The target is a katanin p80 subunit C-terminal domain-containing protein from Brassicaceae.

Target sequence: MEKMADNAVTADVLVIITERNEILTLDTCTSLLPILTGLIEIDMDQHLSVSLDLLLKLVRMYGSPIYSTLSAPASVGVDIQAKQMLRYSRCFVELEKAKACLPSLSRGGLVAKTVLELNLAFQEVS

Starting nanobody, numbered sequentially along the chain: QVQLVESGGGLVQAGGSLRLSCAASGSTISKYNTGWYRQAPGKQRELVAAITSNGDTAYADSVKGRFTLSRDNAKNTVYLQMNSLKPEDTAVYYCNVFKGGPYWGQGTQVTVSS

Here is the predicted structure of the unmutated complex.
Amino acid sequence: MEKMADNAVTADVLVIITERNEILTLDTCTSLLPILTGLIEIDMDQHLSVSLDLLLKLVRMYGSPIYSTLSAPASVGVDIQAKQMLRYSRCFVELEKAKACLPSLSRGGLVAKTVLELNLAFQEVS
Amino acid sequence: QVQLVESGGGLVQAGGSLRLSCAASGSTISKYNTGWYRQAPGKQRELVAAITSNGDTAYADSVKGRFTLSRDNAKNTVYLQMNSLKPEDTAVYYCNVFKGGPYWGQGTQVTVSS
């Protein structure tokens, strides 16, 4: 009962977040990813599709910047880039944890299609 | 293909020191950003020390002042000197190189006893 109401509120919030690019930043991504990982691990119908949709959006928005920043040779002030490595590494760790949840999903239909898109999106950024 | 081999882990008493090594092959490690991550049981892997391709270093707050990252380009090796070790430093330590994506070693266990 309480868990069911919390999941419905969570799903509504995730839909709003997915629709509003202006609130998606690297720091927001770092904060959202553990939540998405947890919801995907629970594997409940009520919020699985929305969680995967938001994860896909985050991968498409931040996957390339994360990997390119961590892979890039330094071309600007040394202290600034090293501090960015720490910041991007925190998001990278959370992103990799979310990626690791995908193989355990055994759903068909729309969920399976979104997981395929996620796998392709991860391949493109790495 | 980049291959990374960590060594130097072990059991040490709190307050002690260890020096980890990460020997790289298949690529010149100084061309890329490299770092040391650690993962304790039940916790997420975290970056504790990083060195950029141009030699800039950064450290997580939890290890700053106790850990020192260095690089020997002639040996294609990155080191992590760990001093004043605490039980909370207990983890598997992984070396990492980002060359178009992450490459990891197999890790070396560090155990700090109280």

All structures and binding effects here are model predictions, and experiments might show otherwise.

What happens when the binder takes Asn33Leu and Ser53Leu? Asn33, in CDR1, hydrogen-bonds to the backbone of the target's Leu70 and Ala72 and lies against Met85, while Ser53, in CDR2, touches Pro73. The modelled interface deteriorates sharply, leaving no reliable pose. Leucine's side chain cannot form hydrogen bonds, which may matter at 33, but either substitution could be responsible.

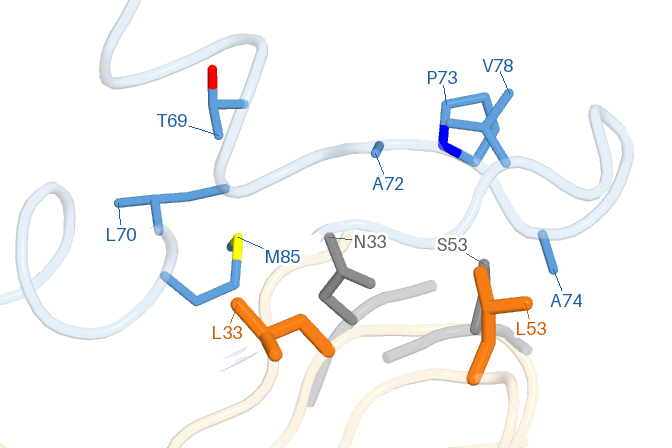
Asn33Leu and Ser53Leu near target Leu70, Ala72, Pro73 and Met85, with old side chains gray, new ones orange and target residues blue. Each close-up shows one of several predicted models, with close polar atoms joined by dashes; the text counts only contacts that most of the models share.

How does Asn33Asp with Pro102Glu fare? Asn33 bonds to the target's backbone, and Pro102, in CDR3, rests on its Tyr67 and Phe92. This mutant is predicted to bind much worse and has no dependable placement. Negative charges may suit neither backbone carbonyls nor aromatic faces, though the two effects cannot be separated here.

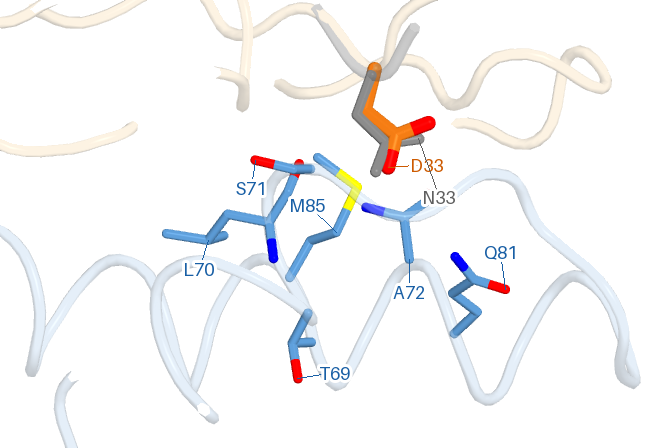
Asn33Asp beside target Leu70, Ala72 and Met85.

What does Phe98Ser do? Phe98, in CDR3, packs against the target's Leu70, Ser71 and Phe92. The mutant underperforms heavily in silico, and its binding mode is uncertain. A small polar side chain probably leaves this mostly hydrophobic patch poorly covered.

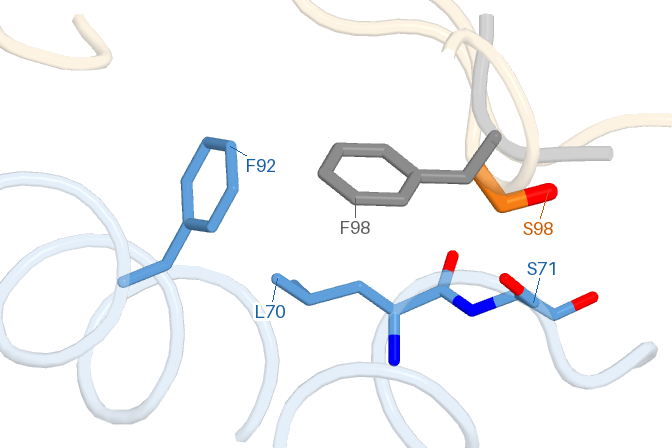
Phe98Ser with target Leu70, Ser71 and Phe92.

And Phe98Asp together with Gly100His? Phe98 covers that same patch, whereas nearby Gly100 only grazes the target's Ser71 and Ser126. Predicted binding is far worse, with no convincing pose. Burying a carboxylate beside leucine and phenylalanine is likely to be costly, although the histidine may contribute too.

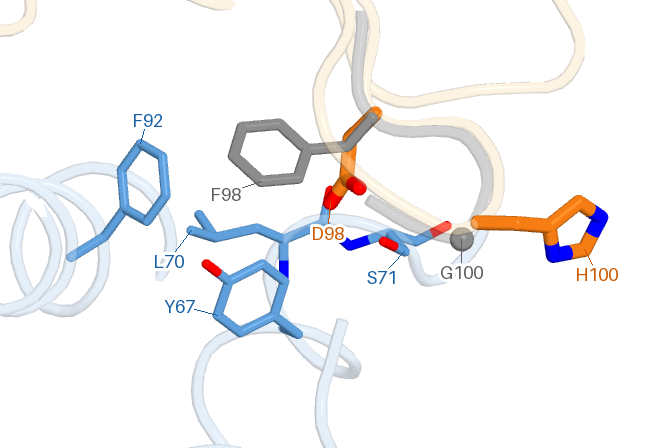
Phe98Asp and Gly100His near target Tyr67, Leu70, Ser71 and Phe92.

What comes of pairing Ser53Asn with Phe98Asn? The serine touches the target's Pro73, and the phenylalanine its Leu70, Ser71 and Phe92. The modelled interface deteriorates severely, and the binder cannot be placed with confidence. This fits a need for nonpolar packing at 98, but the part played by Asn53 is unknown.

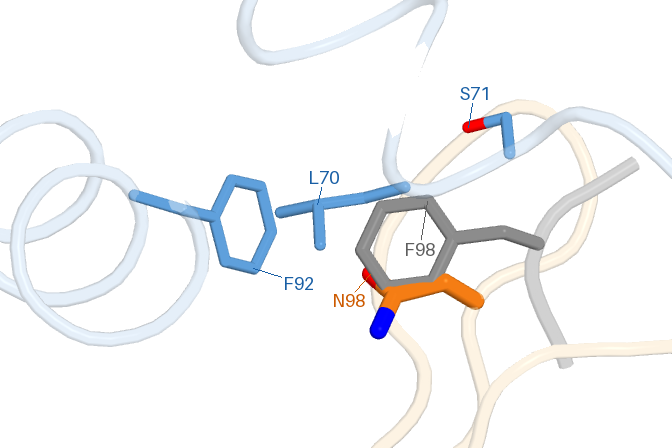
Phe98Asn with target Leu70, Ser71 and Phe92.

Does Ser53Tyr with Phe98Ser change the picture? These substitutions again replace the residues facing the target's Pro73 and its Leu70 patch. The mutant falls far below the template, still the starting design, in silico and lacks a trustworthy pose. Phe98Ser does as much alone, so all that can be said of Tyr53 is that it does not compensate.

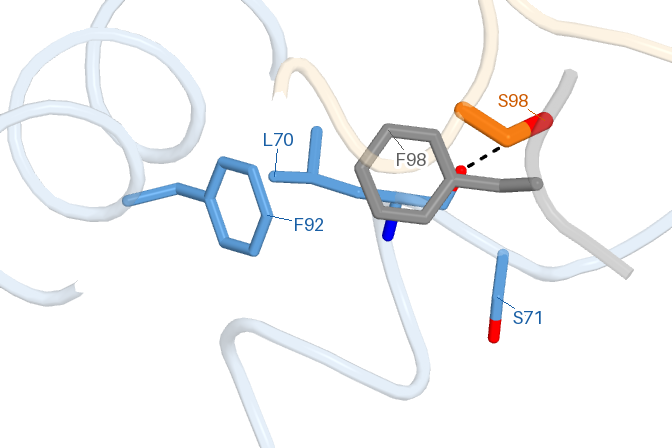
Phe98Ser beside target Leu70, Ser71 and Phe92.

What is the effect of Gly101Pro? This CDR3 glycine only brushes the target's Ser71. The mutant is predicted to bind better and becomes the template. Pro101 makes no lasting contact with the target. Elsewhere, the binder's Leu47 gains packing on Met85, and its Tyr37 loses a hydrogen bond to Ser89. The contacts do not readily explain the gain, but proline may stiffen the loop in a useful shape.

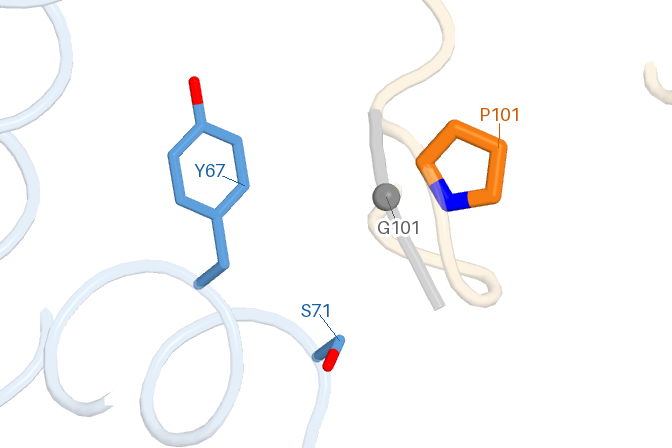
Gly101Pro near target Tyr67 and Ser71.

How do Ser53Trp and Ala58Tyr behave together? In the new template, Ser53 touches the target's Ala74 and hydrogen-bonds to its backbone, while Ala58, also in CDR2, sits against Ala82, Lys83 and Leu86. The modelled interface deteriorates greatly, and no clear pose emerges. Either large ring could crowd the target, and the serine's hydroxyl is gone too.

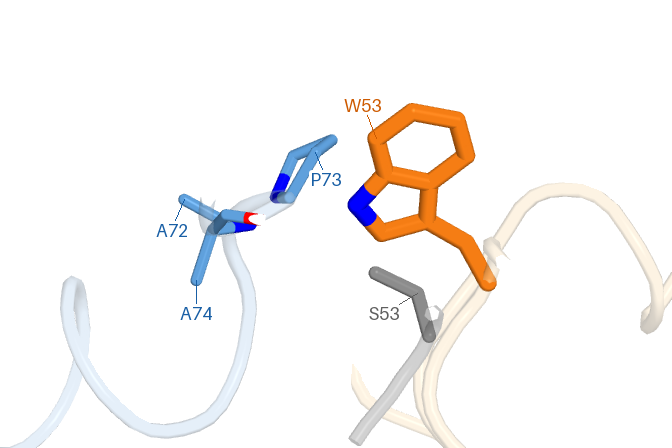
Ser53Trp next to target Ala72, Pro73 and Ala74.

What follows from Phe98Tyr? It adds a hydroxyl to the ring that meets the target's Leu70, Ser71 and Phe92. The mutant underperforms the template in silico. Tyr98 keeps Leu70 and Ser71 but loses Phe92, as do the binder's Pro102 and Trp104. The extra length and polarity seem to disturb the hydrophobic cluster around that target residue.

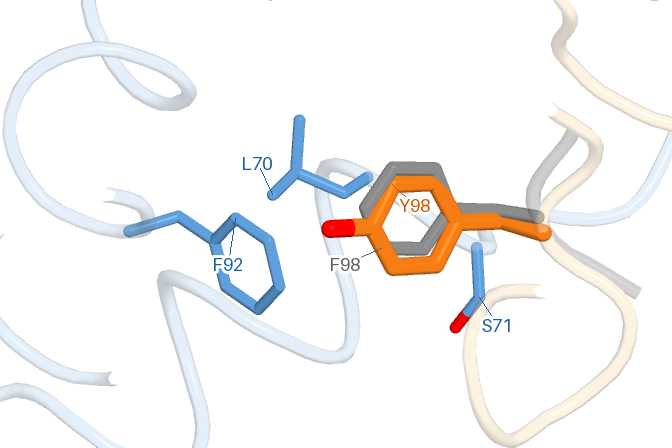
Phe98Tyr with target Leu70, Ser71 and Phe92.

What does Asn33Asp do by itself? The asparagine hydrogen-bonds to the target's backbone at Leu70 and Ala72 and touches Met85. The mutant is predicted to bind far worse, with no settled position on the target. Aspartate has nearly the same shape but is charged and cannot donate hydrogen bonds, which suggests that the amide's donor group matters.

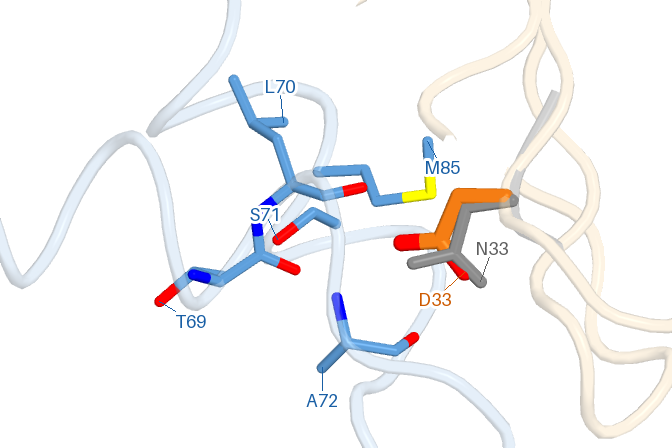
Asn33Asp near target Leu70, Ser71, Ala72 and Met85.

And Asn33Leu on its own? It replaces the same backbone-bonding amide with a hydrocarbon of similar size. Here the modelled interface deteriorates drastically, and the pose is unreliable. Since a neutral replacement does this too, the missing hydrogen bonds are a likelier common cause than charge.

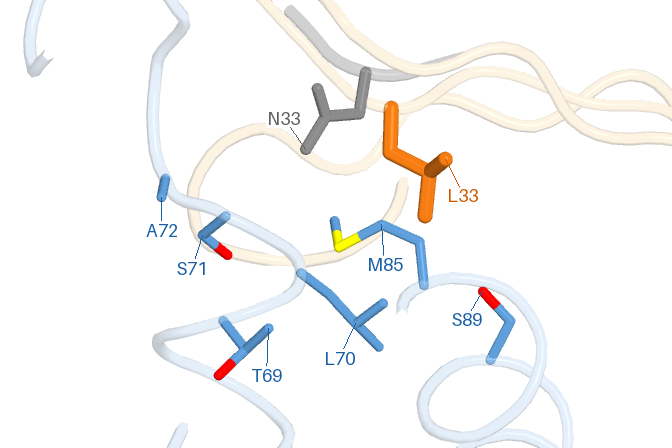
Asn33Leu near target Leu70, Ala72, Met85 and Ser89.

What happens with Ala50Pro and Phe98Val? Ala50, in CDR2, touches the target's Met85, and Phe98 lies on Leu70, Ser71 and Phe92. The mutant outperforms the template in silico, and both substitutions are carried forward. Pro50 reaches Ala82, Met85 and Leu86, while Val98 keeps the phenylalanine's partners. The binder's Tyr37 now meets Phe92, its Pro102 meets Glu96, and its Asn33 trades the backbone of Ala72 for that of Thr69. Position 98 apparently needs to be nonpolar rather than aromatic, though neither substitution can be credited alone.

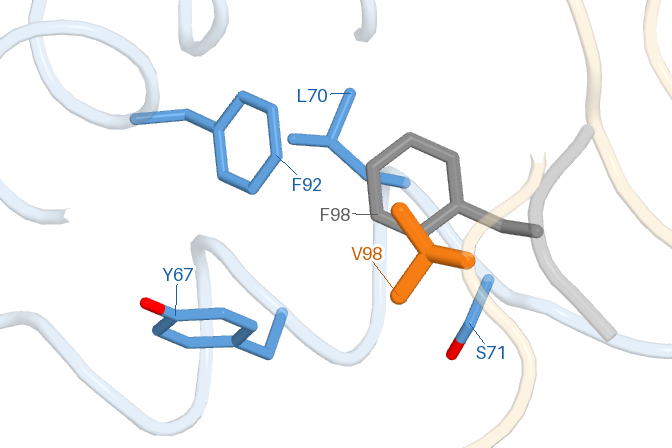
Phe98Val with target Tyr67, Leu70, Ser71 and Phe92.

How does Asn33Met with Thr57Ile turn out? Asn33 now bonds to the target's Thr69 backbone and touches Leu70, Ser71 and Met85, while Thr57, in CDR2, scarcely reaches Ala82. Binding is predicted to be much worse, and no credible pose remains. Methionine lacks a side-chain donor, like the other replacements at 33, but Ile57 may share the blame.

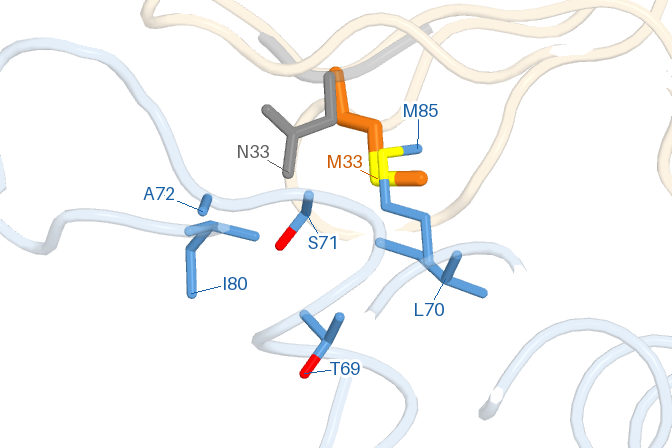
Asn33Met among target Thr69, Leu70, Ser71 and Met85.

What about Pro50Val with Thr52Tyr? Pro50 rests on the target's Ala82, Met85 and Leu86, and its CDR2 neighbor Thr52 on Gln81 and Ala82. The modelled interface improves, making this mutant the template. Val50 hardly touches Met85, but Tyr52 spans Ala74, Gln81 and Met85. The binder's Asn33 returns to the backbone of Leu70 and Ala72, and its Asp56 swaps a hydrogen bond to Ala82 for packing on Ala74. The ring may help by bridging the target's loop and helix, perhaps in room left by the change at 50.

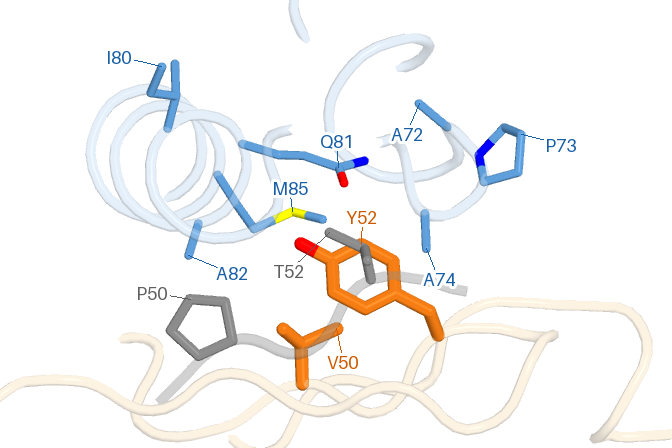
Pro50Val and Thr52Tyr near target Ala74, Gln81, Ala82 and Met85.

What results from Tyr52Phe plus Gly100Ser? Tyr52 lies across the target's Ala74, Gln81 and Met85, and Gly100 skims Tyr67 and Ser126. In silico, the mutant underperforms by a wide margin. Phe52 keeps the tyrosine's contacts and adds Pro73, and Ser100 packs on Ser126. In CDR3, Asn96 loses the target's Phe92, Val98 shifts from Ser71 to Phe92, and Pro102 loses Tyr67. Either the missing hydroxyl or a reshaped loop could be the cause.

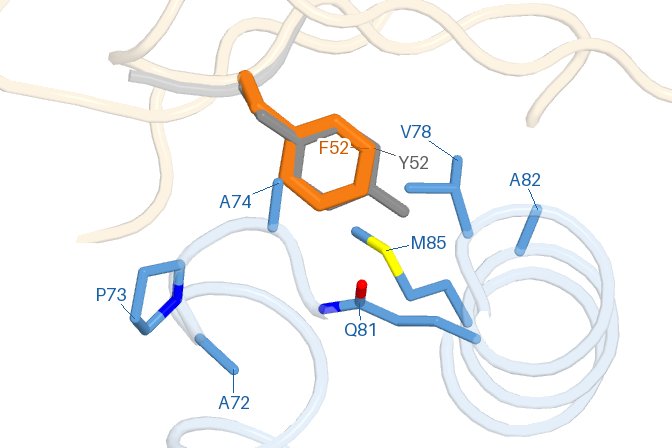
Tyr52Phe with target Pro73, Ala74, Gln81 and Met85.

What does Pro102Gln do? The proline nestles against the target's Tyr67, Phe92 and Glu96. This mutant is predicted to bind much worse. Gln102 retains only Glu96, while the binder's Asn96 loses Phe92 and its Val98 moves from Ser71 to Tyr67. A flexible polar chain probably replaces neither proline's fit against aromatic rings nor its restraint on the loop.

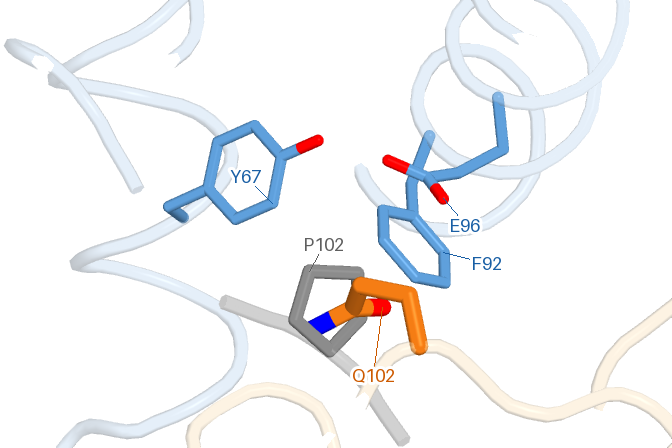
Pro102Gln with target Tyr67, Phe92 and Glu96.

How do Ser53Phe and Gly100Val fare? Both original residues make only glancing contact, Ser53 with the target's Pro73 and Gly100 with Tyr67 and Ser126. The modelled interface deteriorates steeply, without a well-defined pose. Such light contacts do not explain the drop, though added bulk or the loss of glycine's backbone freedom might.

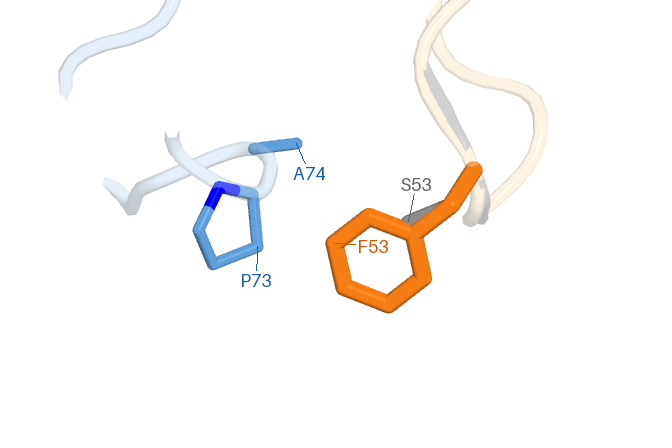
Ser53Phe beside target Pro73 and Ala74.

What is the effect of Tyr52Ile? It exchanges the ring on the target's Ala74, Gln81 and Met85 for a shorter, branched side chain. The mutant is predicted to bind worse. Ile52 touches Ala82 and Met85 but misses Ala74 and Gln81, and the binder's framework residue Gln44 loses its hydrogen bond to Glu94. Isoleucine seems too short to bridge loop and helix.

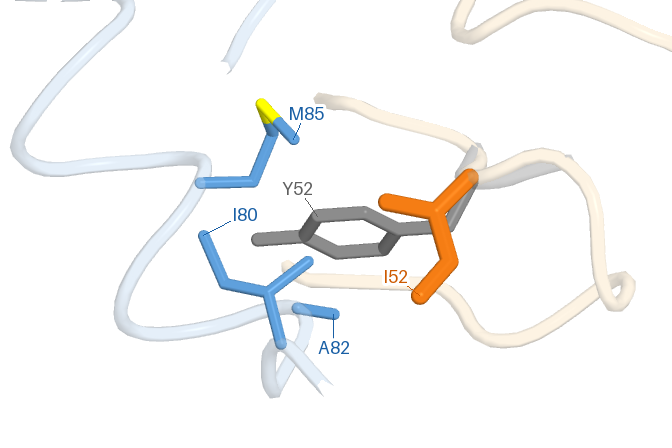
Tyr52Ile near target Ile80, Ala82 and Met85.

And Tyr52Trp with Pro102Lys? Tyr52 covers the target's Ala74, Gln81 and Met85, and Pro102 its Tyr67, Phe92 and Glu96. The mutant badly underperforms in silico, and its placement is uncertain. Losing the proline could be enough, as with Pro102Gln, so tryptophan's own effect remains unknown.

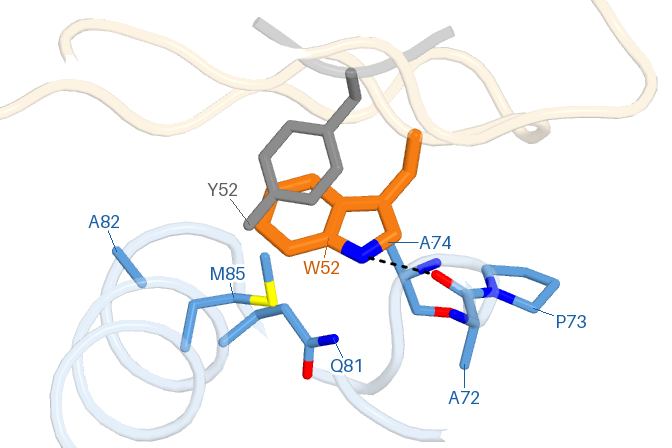
Tyr52Trp with target Ala74, Gln81, Ala82 and Met85.

The best design overall carries Ala50Val, Thr52Tyr, Phe98Val and Gly101Pro. It is predicted to bind far better than the starting nanobody, with a confidently modelled interface.

Its sequence is: QVQLVESGGGLVQAGGSLRLSCAASGSTISKYNTGWYRQAPGKQRELVAVIYSNGDTAYADSVKGRFTLSRDNAKNTVYLQMNSLKPEDTAVYYCNVVKGPPYWGQGTQVTVSS

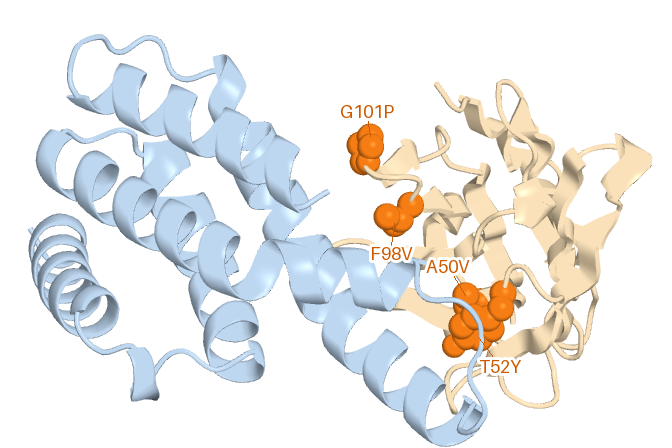
The whole final complex, with the target pale blue, the binder pale orange and side chains that differ from the start as orange spheres.

For this target, the predictions favor an asparagine at binder position 33, hydrogen-bonded to the backbone of Leu70 and Ala72. They favor a nonpolar side chain at 98, valine or phenylalanine, against Leu70, and proline at 102 against Tyr67 and Phe92. Proline at 101 appears to help indirectly. Tyrosine at 52, alongside valine at 50, suits the surface formed by Ala74, Gln81 and Met85. The binder's framework Tyr37, Leu47 and Trp104 add packing along the target's helix from Met85 to Val93, and its Gln44 bonds to Glu94, although none of these is varied.

The predictions argue against replacing Asn33 or Pro102, putting polar or charged groups at 98, and shortening Tyr52 to isoleucine. Keeping Ser53 and Gly100 also looks prudent, but that evidence is weaker because neither is ever changed alone.